# Designing an antibody against a RelE/StbE toxin

A methionine, flexible and hydrophobic, begins the target chain and lies within the site this antibody Fv addresses. The target is a bacterial RelE/StbE-family mRNA interferase toxin from a type II toxin-antitoxin system. Every structure and binding verdict here comes from computation rather than experiment.

Target sequence: MREVIITSSFKKDYKRLKRSARYNMDELQKVVEQLSISILPLAQKYRDHSLTGNLNYCRECHIRPDWLFIYRLDENDLVLVRTGSHSDLSNLQNG

Starting antibody: VH: EVKLVESGGGLVKPGGSLKLSCAASGFTVSKYGMSWIRQTPEKRLEWVATITPDGFFTYYPDSVKGRFTISKDNARNTLYLQMSSLRSGDTALYYCTRLHRKRNDEDVWGQGTTVTVSS VL: DVLMTQTPLSLPVSLGDQASISCRSSQSFNDEFSNNLLEWYLQKPGQSPKLLIYKVSNRYSGVPDRFSGSGSGTDFTLKISRVEAEDLGVYYCFQRQLLPYTFGSGTKLEIK

H: and L: mark the antibody's heavy and light chains, and target residues have no prefix. Numbering is sequential along each chain. Each round mutates the baseline, the best design so far.

## Round 1: H:Y59A, L:N35H, L:Y101F

Do these mutations make the antibody bind better? No, it is predicted to bind worse. In the baseline, H:Y59 in CDR-H2 rests against E33, L:Y101 in CDR-L3 meets M1, and L:N35 in CDR-L1 grazes R2 and E75. Losing the H:Y59 ring may matter, but the variant has no reliable pose and the three effects cannot be separated.

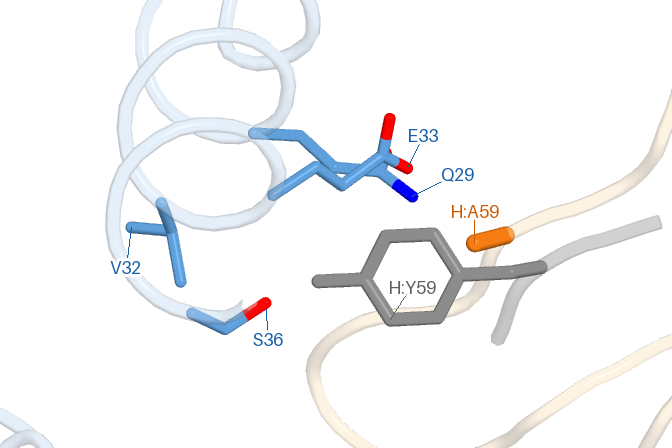
H:Y59A near Q29, V32, E33 and S36, with the old side chain gray, the new one orange and target residues blue. The close-ups each come from a single predicted structure, whose polar contacts are dashed; the text counts only contacts that most of the models share.

## Round 2: H:L99N

Is H:L99N beneficial, detrimental or neutral? Detrimental, the prediction says. This CDR-H3 leucine has no lasting target contact, and the variant's pose is uncertain. Contacts offer no explanation, though a polar replacement might unsettle the loop.

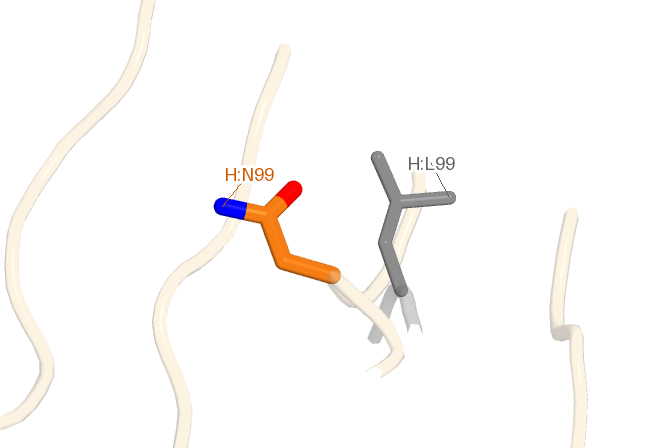
H:L99N, with no target residue close enough to draw.

## Round 3: H:D54S, H:F56L, L:Q97T

How does this variant compare with the baseline? It is predicted to outperform it by far, and becomes the new baseline.

In CDR-H2, H:S54 gives up the aspartate's salt bridge to K11 and settles against I6, while H:L56 keeps the phenylalanine's hydrophobic contacts with I6 and Y14. In CDR-L3, where glutamine only brushed I37 and S38, L:T97 forms a backbone-to-backbone hydrogen bond with M1. Elsewhere, H:R101 bonds to the M1 backbone, L:K55 bonds to N76 and L:D31 meets I39, while H:K102 leaves N76. Smaller side chains may allow a closer fit, but no single mutation can take the credit.

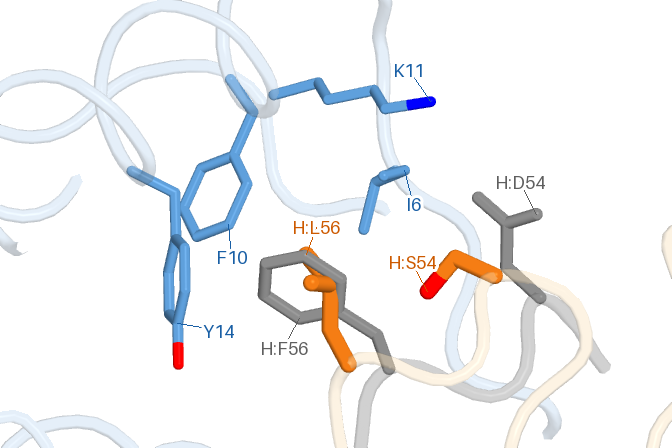
H:F56L and H:D54S beside I6, F10, K11 and Y14.

## Round 4: L:D31Y

Does L:D31Y tighten or loosen binding? It loosens predicted binding greatly. The CDR-L1 aspartate lies against I39, near the positively charged R2. Tyrosine removes the negative charge and adds bulk. Either could hurt, but no dependable pose shows which.

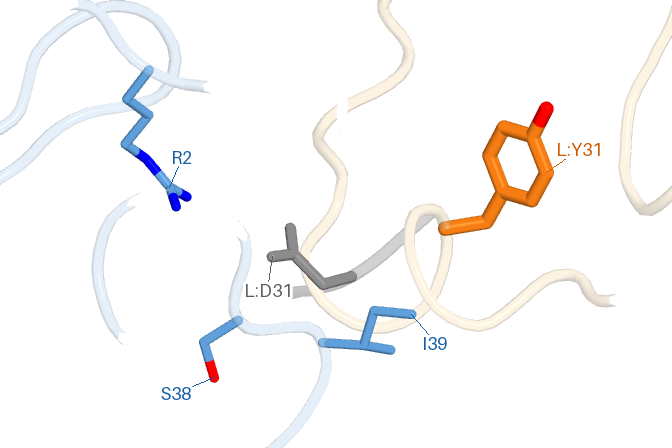
L:D31Y laid onto the earlier design's pose, near R2, S38 and I39.

## Round 5: H:P53L, H:L56Y, L:T97P

Is there any binding penalty from these mutations? Yes, a large predicted one. H:L53 keeps proline's contact with E3, adds a backbone hydrogen bond to it and reaches I5. H:Y56 adds K11 to its contacts with I6 and Y14.

However, L:P97 loses the backbone bond to M1, plausibly because proline has no amide hydrogen and restricts the loop. H:R101 also stops resting against E3, L:D31 leaves I39, and L:N35 loses its bond to the E75 backbone. These losses may outweigh the local gains.

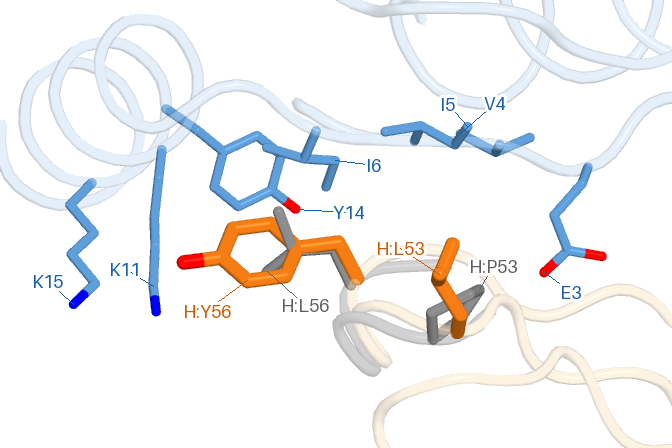
H:L56Y and H:P53L beside E3, V4, I5, I6, K11, Y14 and K15.

## Round 6: H:L56W, L:T97Y

Is this variant worse at binding than the baseline? Yes, far worse in the model. Large aromatics replace the leucine against I6 and Y14 and the threonine bonded to M1. Crowding is plausible, but without a trustworthy pose it remains a guess.

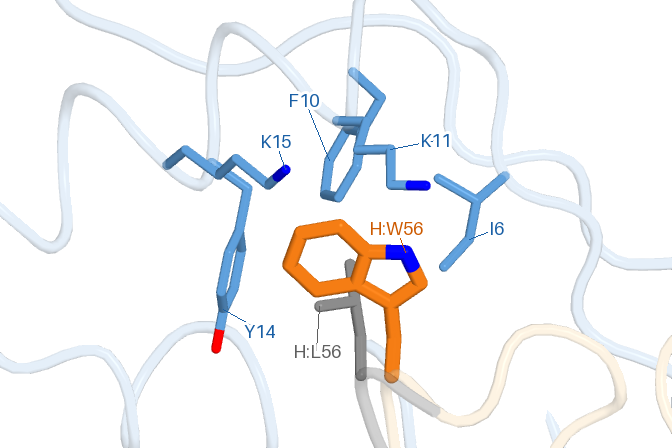
H:L56W near I6, F10, K11, Y14 and K15.

## Round 7: H:Y59S, L:Y101F

Do these mutations improve binding? No, predicted binding falls sharply. Both tyrosines touch M1 in the baseline, and H:Y59 also meets E33. The variant, which yields no convincing pose, loses the ring at H:59 and the hydroxyl at L:101. Round 1 also changed both, so their roles remain entangled.

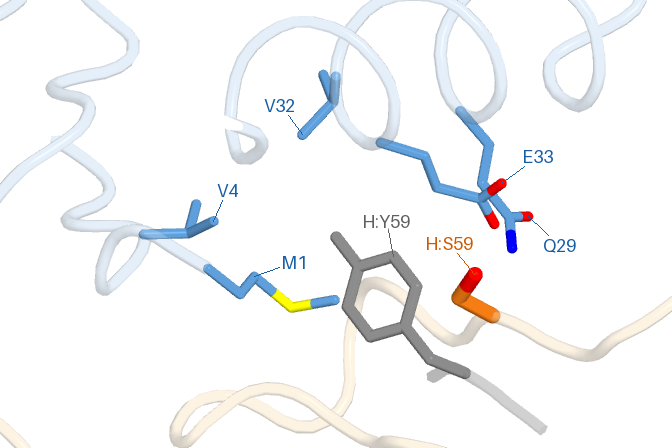
H:Y59S near M1, V4, Q29, V32 and E33.

## Round 8: L:E32Q

Which label suits L:E32Q: beneficial, detrimental or neutral? Beneficial, as computed, and it joins the baseline. The CDR-L1 glutamate has no steady contact, whereas glutamine lightly touches R2, S38, I39 and L73. Its neighbor L:F33 now lies against D74 and E75, although L:D31 leaves I39. Removing a negative charge at nearly constant size probably helps the loop approach this acidic patch.

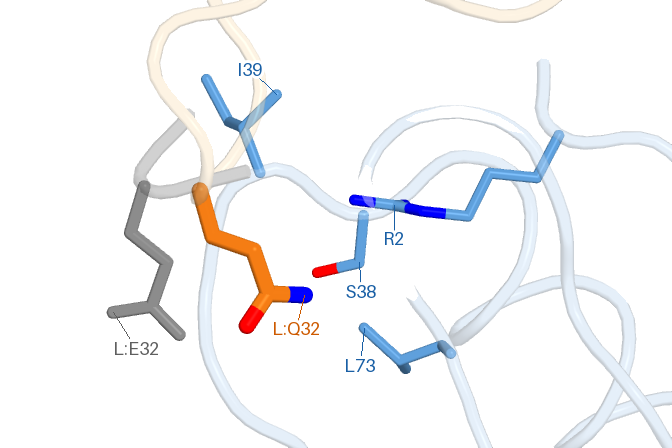
L:E32Q beside R2, S38, I39 and L73.

## Round 9: L:N35T

How does L:N35T measure up to the baseline? It is expected to underperform. Asparagine sits against E75 and hydrogen-bonds to its backbone, while threonine only grazes it. The shorter, branched side chain probably cannot reach the same partner, and a new contact between H:L56 and F10 does not compensate.

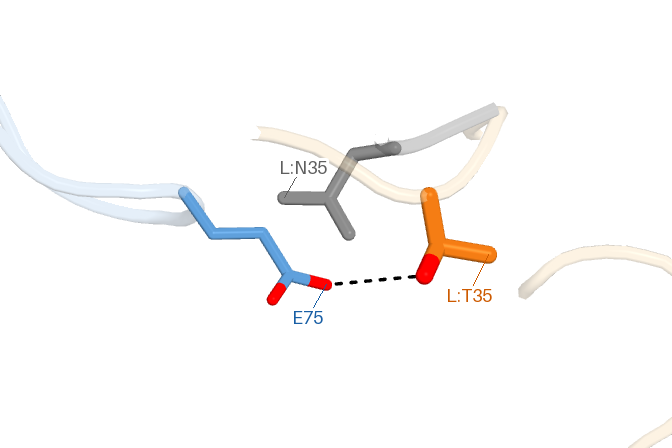
L:N35T beside E75.

## Round 10: L:N30V

Does the L:N30V variant bind more tightly or more loosely? Neither; it is predicted to bind about as well, so the baseline stays. Both asparagine and valine merely skim I39 from CDR-L1, leaving little to gain from a more hydrophobic side chain. L:K55 loses its bond to N76 without evident cost.

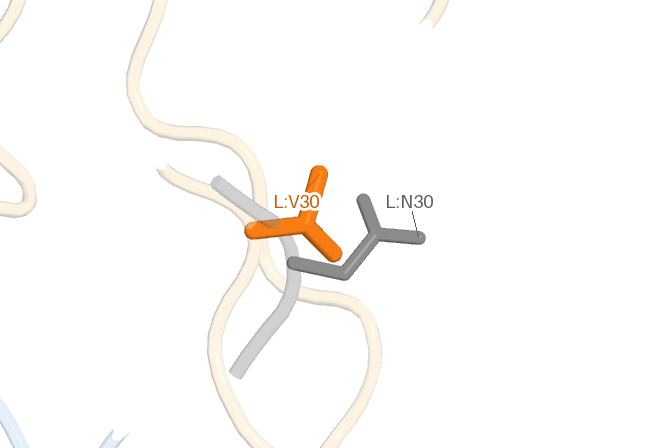
L:N30V, with no target residue close enough to draw.

## Round 11: H:P53E, L:S28R, L:N30W

Do these mutations carry a binding penalty? Yes, a heavy one is predicted. Where proline rests against E3, H:E53 brings a like charge close, which should repel it. In CDR-L1, L:R28 and L:W30 lose their predecessors' faint contacts with I39, and L:F33 comes away from R2, D74 and E75. Either chain could be responsible.

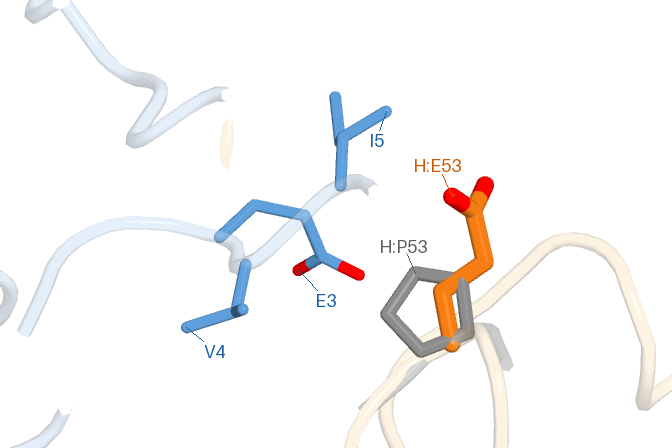
H:P53E beside E3, V4 and I5.

## Round 12: H:E106M, L:N30Q

Does this variant bind worse than the baseline? Yes, much worse by prediction. H:E106 in CDR-H3 has no stable target contact, and L:N30 only brushes I39. The variant's pose is unresolved, and those sparse contacts do not explain the drop.

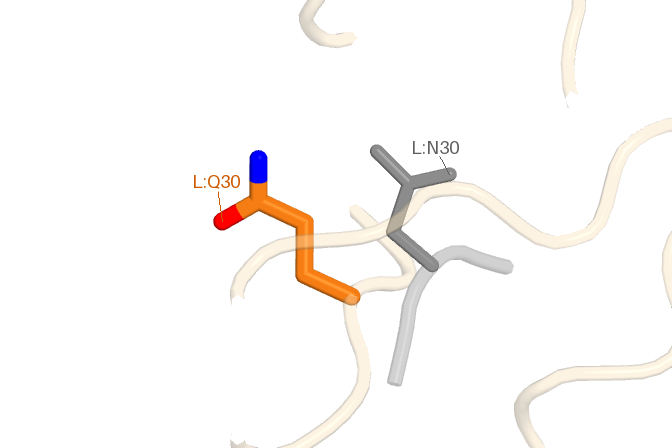
L:N30Q, with no target residue close enough to draw.

## Round 13: H:G33S, L:Y101L

Does binding go up with these mutations? No, predicted binding stays about the same, and neither is kept from this round. In CDR-H1, glycine's backbone bond to E3 gives way to a hydrogen bond from serine. L:L101 loses the tyrosine's contact with M1. Elsewhere, H:F57 gains F10 and L:K55 loses its bond to N76. Gains and losses may cancel.

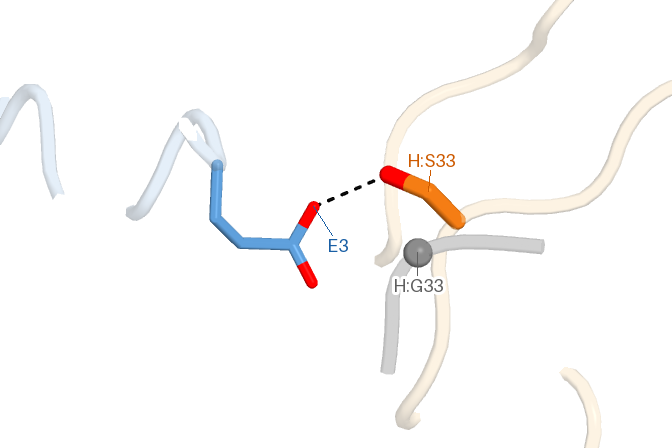
H:G33S beside E3.

## Round 14: H:G33S, H:P53I

Is this pair beneficial, detrimental or neutral? It is predicted to be beneficial, and both mutations enter the baseline. H:S33 again hydrogen-bonds to E3, and isoleucine replaces proline against the same residue, while H:K102 loses a salt bridge to D77. A hydroxyl for the carboxylate and an uncharged surface beside it plausibly suit E3, though neither mutation is tested alone.

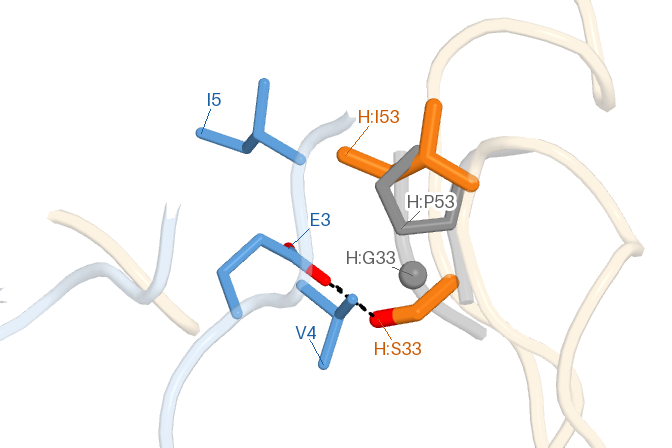
H:P53I and H:G33S beside E3, V4 and I5.

## Round 15: H:L99N, H:D105A, L:N35T

How does this variant fare against the baseline? It falls short in the prediction. Neither CDR-H3 position has a steady contact beforehand; afterward H:N99 grazes E3 and H:A105 stays clear. L:T35 again loses the bond to the E75 backbone. H:R101 gains a salt bridge to D77 but loses its links to E3 and M1, and H:S33 releases E3. The result agrees with rounds 2 and 9, while the effect of H:D105A remains unknown.

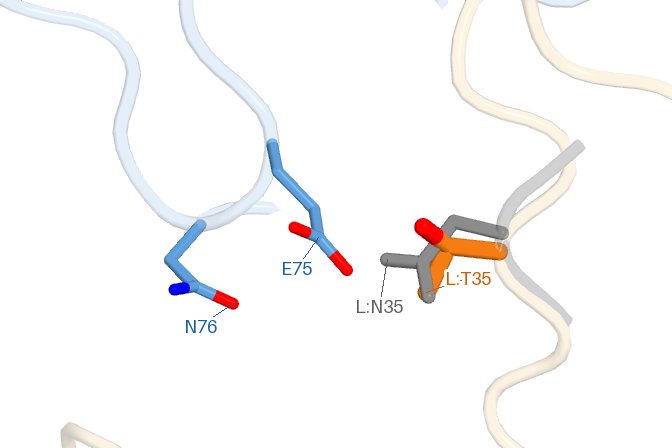
L:N35T beside E75 and N76.

## Round 16: H:H100D, L:S34G

Do these mutations make binding tighter or looser? Looser, according to the model. Neither position, in CDR-H3 and CDR-L1 respectively, holds a target contact before or after. Yet L:D31 loses a salt bridge to R2, and L:N35 trades its bond to the E75 backbone for another with that residue. H:K102 gains contacts with N76 and D77. The added charge or glycine's flexibility may act indirectly by shifting the loops.

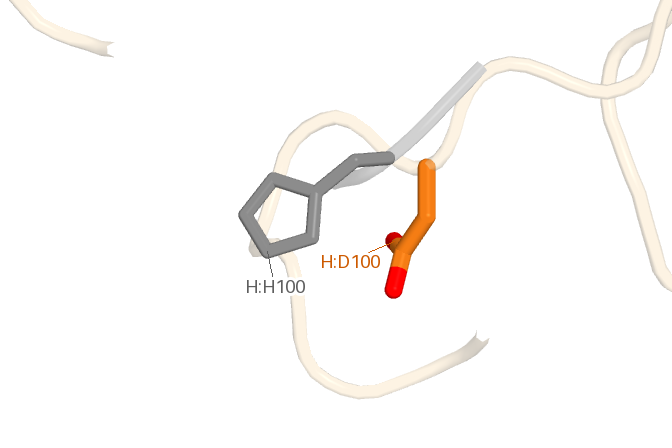
H:H100D, with no target residue close enough to draw.

## The best design

The round 14 design is best overall, with a confidently modelled interface and far better predicted binding than the start. It carries H:G33S, H:P53I, H:D54S, H:F56L, L:E32Q and L:Q97T.

Final antibody: VH: EVKLVESGGGLVKPGGSLKLSCAASGFTVSKYSMSWIRQTPEKRLEWVATITISGLFTYYPDSVKGRFTISKDNARNTLYLQMSSLRSGDTALYYCTRLHRKRNDEDVWGQGTTVTVSS VL: DVLMTQTPLSLPVSLGDQASISCRSSQSFNDQFSNNLLEWYLQKPGQSPKLLIYKVSNRYSGVPDRFSGSGSGTDFTLKISRVEAEDLGVYYCFQRTLLPYTFGSGTKLEIK

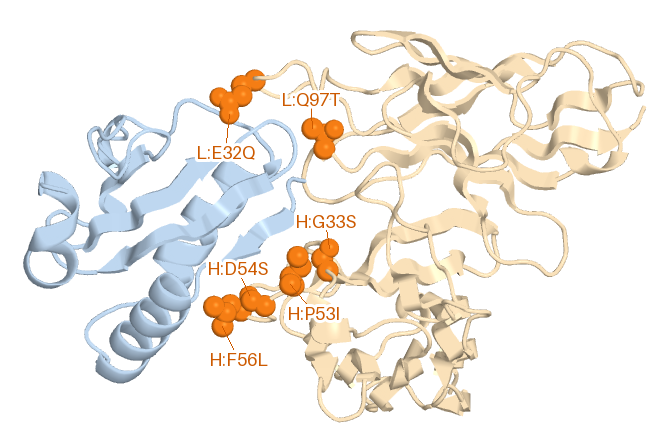
The final complex, with the target pale blue, the antibody pale orange and side chains that differ from the start as orange spheres.

## What the target wants

The predictions favor a close fit around the target's first residues. E3 takes a salt bridge from H:R101, a hydrogen bond from H:S33 and uncharged contact from H:I53. M1 is surrounded by H:Y59, L:L99 and L:Y101, with backbone bonds to H:R101 and, in the final model, L:R96.

Hydrophobic side chains suit the neighboring surface: H:L56 on I6 and Y14, H:F57 on V4, F10, V32 and L80, and L:L98 and L:L99 on I37. In CDR-L1, the models favor aspartate at L:31 for R2, neutral glutamine at L:32, phenylalanine at L:33 against L73 to E75, and asparagine at L:35 for the E75 backbone.

Single mutations argue against tyrosine at L:31, threonine at L:35 and asparagine at H:99, even though the leucine there makes no steady contact. Combined mutations suggest, less firmly, avoiding negative charge beside E3, small residues at H:59, large aromatics at H:56, and proline or tyrosine at L:97.